An arginine flanked by lysines and glutamates lay in the middle of the helical site on arthropod tubulin-specific chaperone A against which an antibody Fv was redesigned. All structures here were predicted, and every verdict on binding was computed from their interfaces rather than measured.

Target sequence: MADPRVRQIFIKSGVVKRYAKEKISYEKEAEKEKQRLEKFRRENRDEHDIKKQEEVIQENLMMIPDCQRKLRAAYDELNDMLKNEKDLEEKDEYIKAKDVLKEAEPELA

Starting Fv: VH: EVQLQQSGPELVKPGASVKVSCKASGYTFTDYDMYWVKQNHGESLEWIAYIFPDFGIAFYNQKFQGKATVTLDKSSSTAFMHLNSLTSEDSAVYYCARDNVFSDFWGQGTLVTVSA VL: QAVVTQESALTTSPGETVTLTCRSSTGAITDDNYANWVQEKPDHLFSGLIGVAGRRFPGVPARFSGSLTGDKAVLTITGAQTEDEAIYFCALRYELEWVFGGGTKLTVL

In silico complex, binder last:
Amino acid sequence: MADPRVRQIFIKSGVVKRYAKEKISYEKEAEKEKQRLEKFRRENRDEHDIKKQEEVIQENLMMIPDCQRKLRAAYDELNDMLKNEKDLEEKDEYIKAKDVLKEAEPELA
Amino acid sequence: EVQLQQSGPELVKPGASVKVSCKASGYTFTDYDMYWVKQNHGESLEWIAYIFPDFGIAFYNQKFQGKATVTLDKSSSTAFMHLNSLTSEDSAVYYCARDNVFSDFWGQGTLVTVSA
Amino acid sequence: QAVVTQESALTTSPGETVTLTCRSSTGAITDDNYANWVQEKPDHLFSGLIGVAGRRFPGVPARFSGSLTGDKAVLTITGAQTEDEAIYFCALRYELEWVFGGGTKLTVL
């Protein structure tokens, strides 16, 4: 990849994909920890254990807005790059970047 | 059970190339990214690269640009790292590790020895 | 490139509380650095210990906790056990790149 513009598109695609996957990971971890809390309640665990588990859930949920903000910024940047560099539309990196944007779009909400 | 099984040790001469493999099992290969890490002389660790198996995109630590190339084969759930133009400075143990926001499971390591 | 610094070695006794620290050459460690802790036991056995926001990976004993304190990331082992003798690495993320500390050799006597 000799063209600097092609390399930048490739890098920014990775940024978008990374933040989208991180948001999904925090959502998955929050759900796992909610299931663990339900288990603790069924086992009649001490109130301290319940409260600590609730805190773990909240800490995961707090990471999601940060990831979403970073994802939105990276998404918009990549989208603008693709609009400005249409002469590269036949390059593999450009095509993959469009796919990354489509894949990431649901995670913007 | 999550398992990352790496290829065996390599003894090679300066200037040669090696390809290290990392076969994943016990999870859906495309659901997690993968890191490659170098352990120098049993002490310091250096991040080399990560790869997105679902997309085939890899990102490299700048120090390893041109030295390392990571690839994968979805059908065999196997990741690969190719090291070229080997020197004695490349002698190390190399690990693959599964990404779960950071590495939760590691391969057993692959010793690469470059000897004149 | 950022340098991540850890104590080279620490000694503790079974039942004691020990604190391992991790510092960044770029300044105070923040949530954006995603401090992580990895354990290396003898025979090159690596496993993730503490993830982002102090999350313990599944199967990690409750005696391990991670936090940000002052400018540092901190791993605390409350009630150390002989099996905790290992090398502990912290890893910090700077945008898309991870940097490892030099590792702390913990001896439990």
């Amino acid at each position: 990849m000799a063209d600097p513009r092609v390399r930048q598109i490739f890098i920014k695609s990775g940024v978008v994909k990374r933040y989208a996957k991180e948001k999904i990971s925090y959502e998955k971890e929050a759900e796992k920890e909610k299931q663990r809390l339900e288990k603790f309640r069924r086992e009649n665990r001490d109130e301290h254990d319940i409260k600590k588990q609730e805190e773990v859930i909240q800490e995961n949920l707090m990471m999601i807005p940060d990831c979403q903000r970073k994802l939105r910024a990276a998404y918009d940047e990549l989208n603008d790059m693709l609009k400005n560099e249409k002469d590269l539309e036949e390059k593999d990196e450009y095509i993959k970047a469009k796919d990354v944007l489509k894949e990431a779009e649901p995670e913007l909400a | 059970e999550v398992q990352l099984q790496q290829s065996g040790p390599e003894l090679v001469k300066p200037g040669a190339s090696v390809k290290v493999s990392c076969k994943a099992s016990g999870y859906t290969f495309t659901d997690y990214d993968m890191y490659w890490v170098k352990q120098n002389h049993g002490e310091s660790l250096e991040w080399i690269a990560y790869i997105f198996p679902d997309f085939g995109i890899a990102f490299y630590n700048q120090k390893f640009q041109g030295k390392a190339t990571v690839t994968l084969d979805k059908s065999s759930s196997t990741a690969f790292m190719h090291l070229n133009s080997l020197t004695s400075e490349d002698s190390a143990v190399y690990y693959c590790a599964r990404d779960n926001v950071f590495s939760d499971f590691w391969g057993q390591g692959t010793l690469v020895t470059v000897s004149a | 490139q950022a340098v991540v610094t850890q104590e080279s070695a620490l000694t503790t006794s079974p039942g004691e509380t020990v604190t391992l620290t991790c510092r960044s050459s770029t300044g105070a460690i923040t949530d954006d650095n995603y401090a992580n802790w990895v354990q290396e036991k003898p025979d090159h056995l690596f496993s993730g210990l503490i993830g982002v926001a102090g999350r313990r990976f599944p199967g990690v004993p409750a005696r391990f906790s991670g936090s940000l304190t002052g400018d540092k990331a901190v791993l605390t082992i409350t009630g150390a056990q002989t099996e905790d003798e290992a090398i502990y690495f912290c890893a910090l993320r700077y945008e898309l790149e991870w940097v490892f500390g030099g590792g702390t050799k913990l001896t439990v006597l």

Binder residues carry the prefix H: (heavy chain) or L: (light chain), target residues have none, and numbering is sequential along each chain. In the starting model, the central arginine, R18, formed a salt bridge with H:D99 and a hydrogen bond with H:Y35. Nearby, H:D33 paired with K21, H:D54 with K17 and K21, and L:R93 with E22. Nonpolar side chains covered F10, I11 and V15 on one side and Y26 on the other.

The first variant, L:R55F, was predicted to bind more weakly than the starting design, which remained the incumbent. The CDR-L2 arginine had only grazed E29 and N60. Such marginal contacts did not explain the loss, and the variant could not be placed reliably on the target.

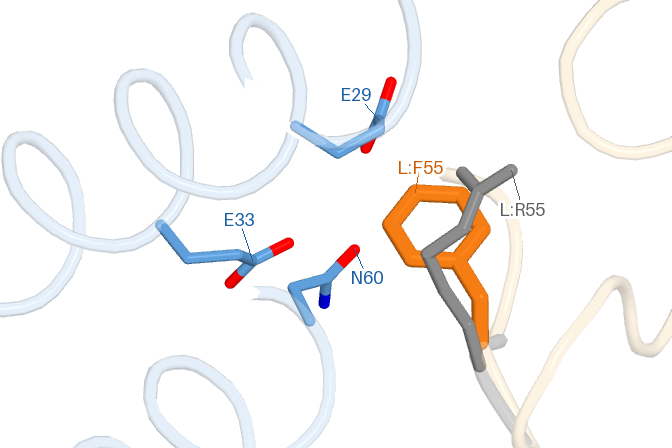
L:R55F overlaid on the incumbent's pose near E29, E33 and N60, with the old side chain gray, the new one orange and target residues blue. Only one of the repeated predictions is pictured each time, with dashes for its possible hydrogen bonds; only those that persist from model to model count as bonds in the text.

With H:D54T and H:F55Y together, computed binding went down. In CDR-H2, the aspartate had bridged K17 and K21, while the phenylalanine lay against K17, K96, D99 and V100. No dependable pose emerged. Losing the charge or accommodating a new hydroxyl might have been costly, but the two effects could not be separated.

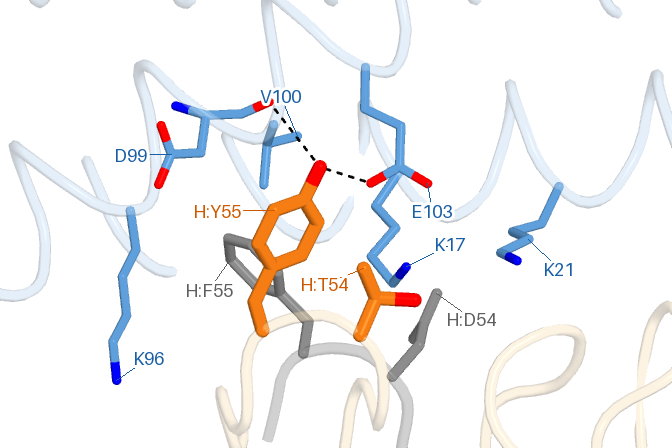
H:D54T and H:F55Y with K17, K21, K96, D99, V100 and E103.

Combining H:F52W with L:R55F left predicted binding about the same. H:W52 rested on G14 where the phenylalanine had touched K17, and L:F55 met Y26 and N60. H:D54 also lost its close approach to the like-charged E103. Since L:R55F alone had been unfavorable, the tryptophan may have compensated, but neither substitution was kept.

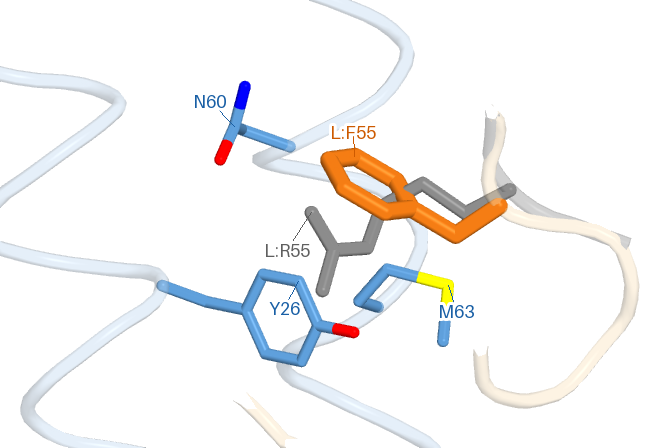
L:R55F near Y26, N60 and M63, with the earlier binder overlaid on the new pose.

The predicted effect of L:R93N was neutral. The CDR-L3 arginine had paired with E22 while sitting close to the positive R18, whereas asparagine made no lasting contact. Removing an attraction and a repulsion together plausibly cancelled out. Elsewhere, H:F55 gained a backbone hydrogen bond to K96 and H:D54 lost its bridge to K21. The incumbent stood.

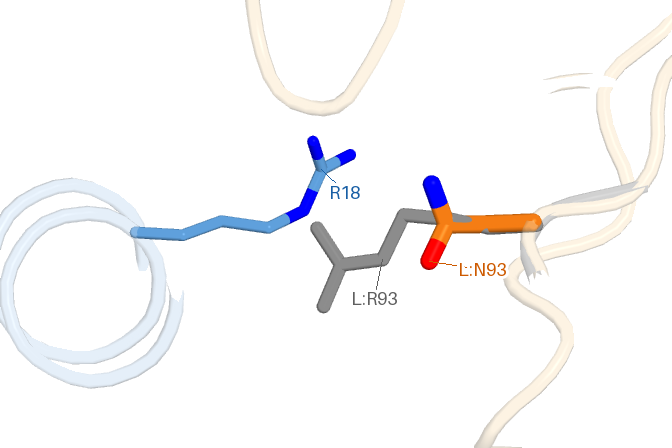
L:R93N beside R18, with the earlier binder overlaid on the new pose.

H:N100S made no appreciable difference to computed binding and was set aside. This CDR-H3 position traded a glancing contact with E29 for one with S25, and a new hydrogen bond from L:Y34 to E22 brought no evident benefit.

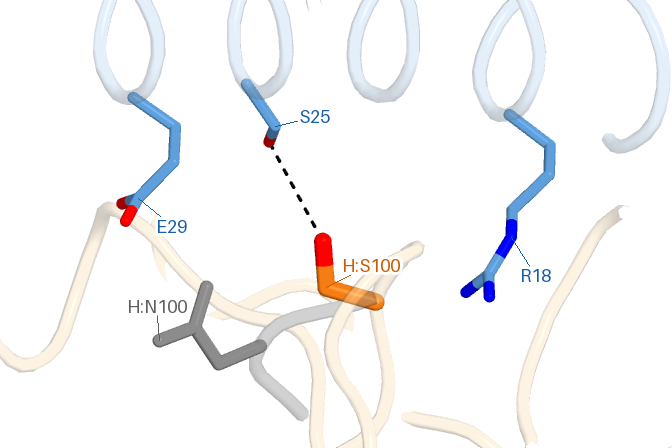
H:N100S with R18, S25 and E29.

Predicted binding held steady with H:Y35Q and H:I57F, which were also left behind. Glutamine gave up the tyrosine's hydrogen bond to R18, although H:Y50 now leaned on that arginine and may have made up for it. H:F57 contacted F10, just as isoleucine had.

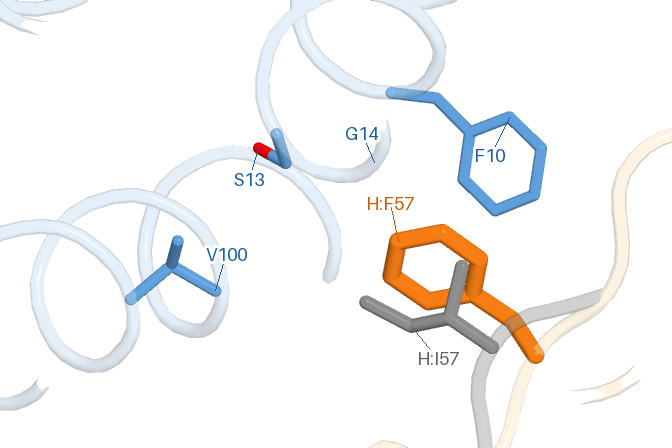
H:I57F with F10, S13, G14 and V100.

The H:I57M variant was predicted to bind more tightly and became the incumbent. Methionine preserved the contact with F10 and extended it to S13. Its flexible, unbranched chain probably followed the helix surface better than branched isoleucine or the rigid ring of the preceding variant. L:Y34 also packed against E22 and hydrogen-bonded to it, so the gain may not have been wholly local.

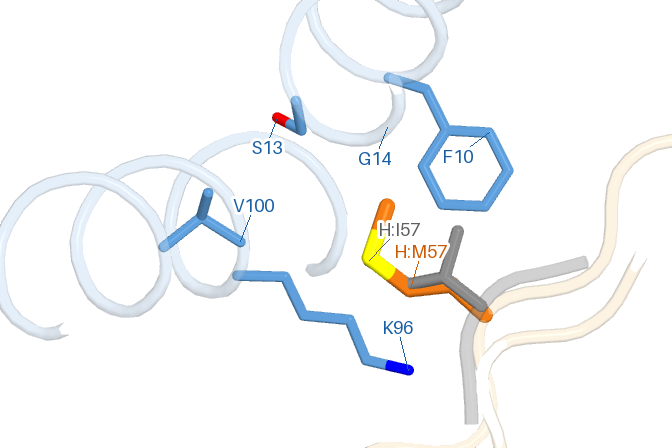
H:I57M with F10, S13, G14, K96 and V100.

On this new background, H:F102E with L:R55N left computed binding essentially unchanged. The phenylalanine had lain across S25, Y26, E29 and N60. Glutamate found a salt bridge with K32 but sat against the like-charged E29, possibly an even trade. L:N55 stayed peripheral, like the arginine before it, and H:V101 shifted from E22 to S25. Neither substitution was retained.

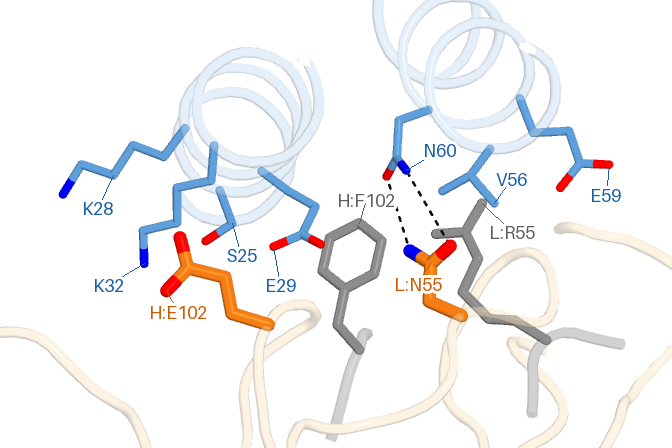
H:F102E and L:R55N with S25, E29, K32, V56, E59 and N60.

For L:L96Y, the predicted effect was negative. Leucine had fitted against G14 and V15, whereas tyrosine lay on I11, and the salt bridge that H:D33 made with R18 in the incumbent disappeared. A glycine leaves a shallow hollow on a helix, and the larger ring may have fitted it poorly. Relief of a like-charge approach between L:D32 and D66 did not offset the loss.

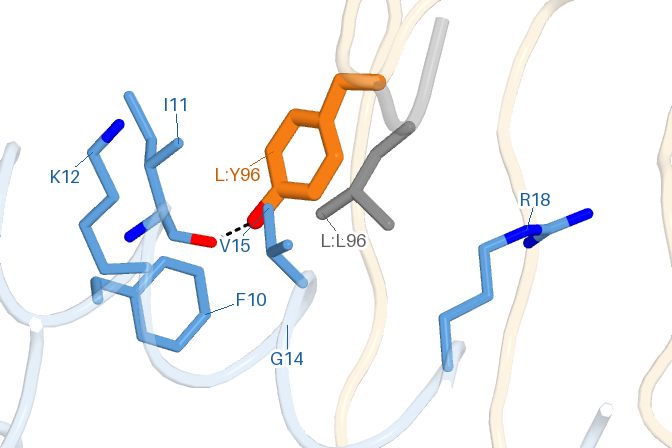
L:L96Y with I11, G14, V15 and R18.

Computed binding went down sharply with H:D54Y and H:N100H. In the incumbent, the aspartate had paired with K17 and K21, and the asparagine had hydrogen-bonded to S25. The variant gave no trustworthy pose. Both variants lacking H:D54 had now fared poorly, suggesting that its charge mattered despite nearby E103, although each carried a second substitution.

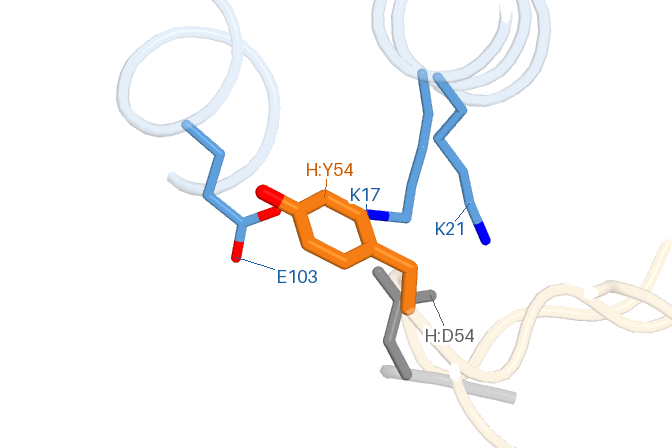
H:D54Y overlaid on the incumbent's pose near K17, K21 and E103.

The H:F102A variant was predicted to bind about as well as the incumbent and was not adopted. Alanine kept none of the ring's contacts with S25, Y26, E29 and N60, implying that they contributed little overall. The bridge from H:D33 to R18 and the approach of L:D32 to D66 vanished here too, so those changes alone were unlikely to explain the result for L:L96Y.

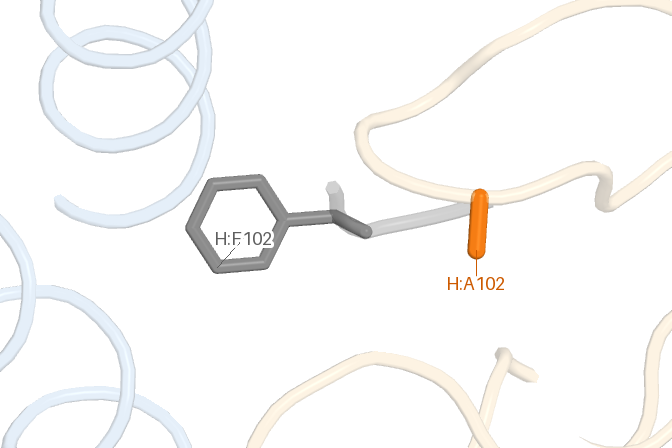
H:F102A with the earlier binder overlaid on the new pose and no target residue close enough to draw.

With H:Y50R and L:R93K, predicted binding was far weaker. The tyrosine had lain against R18 and hydrogen-bonded to it, while L:R93 had touched R18 and paired with E22. No reliable complex was obtained. A new positive charge beside R18 would be expected to repel it, though the shorter lysine could also have contributed.

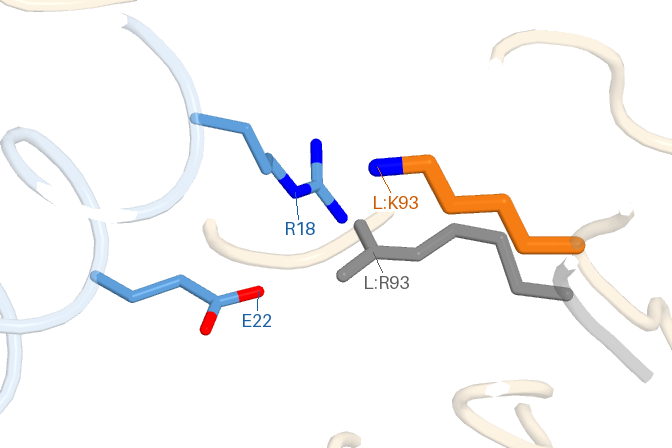
L:R93K with R18 and E22.

H:D33Y lowered computed binding. The CDR-H1 aspartate had formed salt bridges with R18 and K21. Tyrosine still touched both and hydrogen-bonded to the K17 backbone, but R18 lost its hydrogen bond from H:Y50 and its packing with H:F52. New contacts of H:F55 with K96 and L:V52 with M63 did not rescue the variant. Packing appeared to be a poor replacement for negative charge at this position.

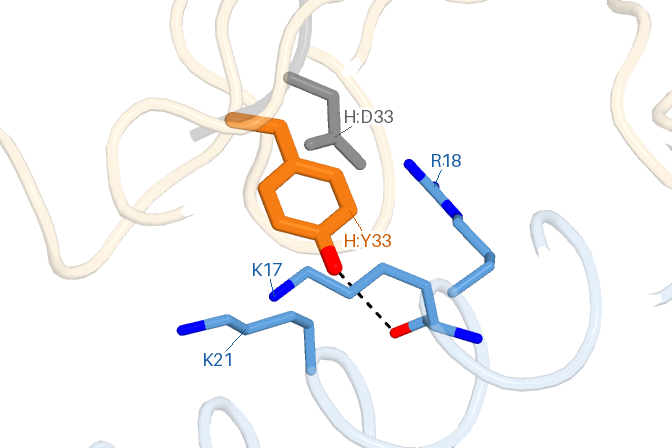
H:D33Y with K17, R18 and K21.

Together, H:T30I and H:V101I had a neutral predicted effect and were dropped. H:I30 only brushed K21, as threonine had. H:I101 kept the valine's contact with Y26 but exchanged E22 for S25, apparently shifting the footprint without enlarging it. H:M57 additionally reached V100.

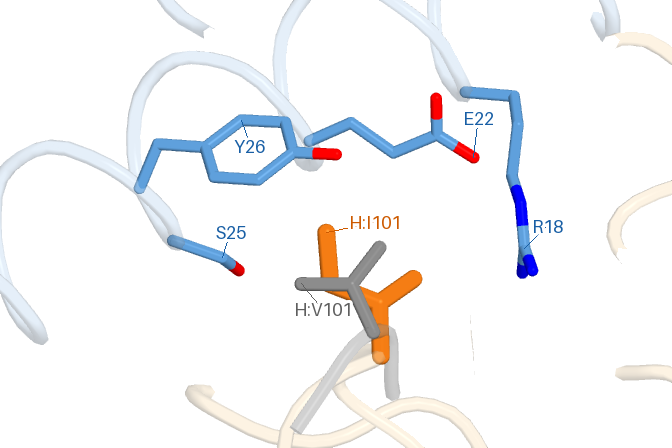
H:V101I with R18, E22, S25 and Y26.

With H:V101W and L:Y34K, computed binding went up, and the variant became the incumbent. Where valine had touched E22 and Y26, the broad indole spread across R18, K21, E22, S25 and Y26. In CDR-L1, lysine replaced the tyrosine's hydrogen bond to E22 with a salt bridge and also hydrogen-bonded to Y26. Elsewhere, H:M57 met V100, L:D31 met M63 and H:F55 gained a backbone hydrogen bond to K96, while H:D54 released K21. Wider packing and better charge pairing were both plausible causes, but neither substitution was tested alone.

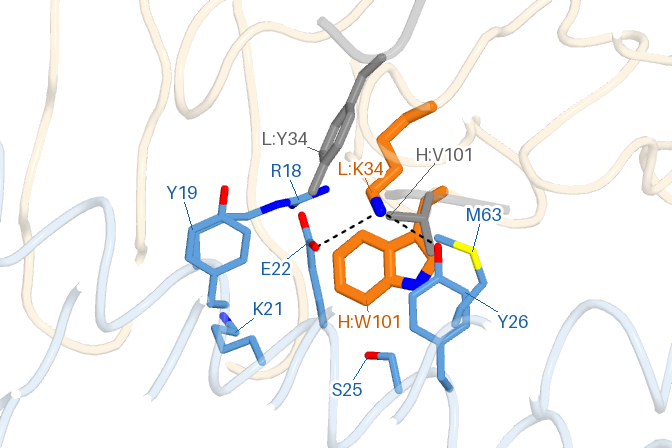
H:V101W and L:Y34K with R18, K21, E22, S25, Y26 and M63.

The best design thus carried H:I57M, H:V101W and L:Y34K. It was predicted to bind far more tightly than the starting Fv, with moderate confidence in the modelled interface.

Final Fv: VH: EVQLQQSGPELVKPGASVKVSCKASGYTFTDYDMYWVKQNHGESLEWIAYIFPDFGMAFYNQKFQGKATVTLDKSSSTAFMHLNSLTSEDSAVYYCARDNWFSDFWGQGTLVTVSA VL: QAVVTQESALTTSPGETVTLTCRSSTGAITDDNKANWVQEKPDHLFSGLIGVAGRRFPGVPARFSGSLTGDKAVLTITGAQTEDEAIYFCALRYELEWVFGGGTKLTVL

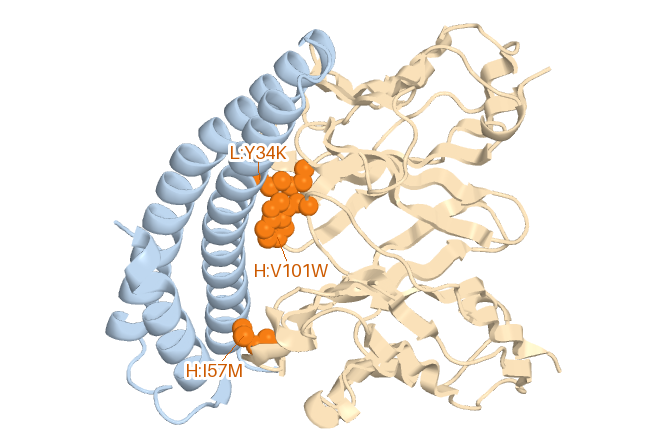
The final complex, with the target pale blue, the binder pale orange and the side chains changed by H:I57M, H:V101W and L:Y34K as orange spheres.

The predictions favored a binder that met the basic ridge of K17, R18 and K21 with carboxylates at H:D33, H:D54 and H:D99, surrounded by the aromatic H:Y50, H:F52 and H:F55. Among these, the evidence was most direct for H:D33, while H:D99 was never varied. Toward F10 and S13, they preferred a flexible hydrophobic chain at H:57, and over G14 a leucine at L:96. Toward E22 and Y26, they favored a broad aromatic at H:101 together with a positive charge at L:34.

H:102 tolerated very different side chains, and L:93 did not need its charge. The changes to avoid were a neutral ring at H:33, tyrosine at L:96, phenylalanine on its own at L:55 and, on the less certain evidence of paired substitutions, removing the acid at H:54 or placing a cation at H:50 beside R18.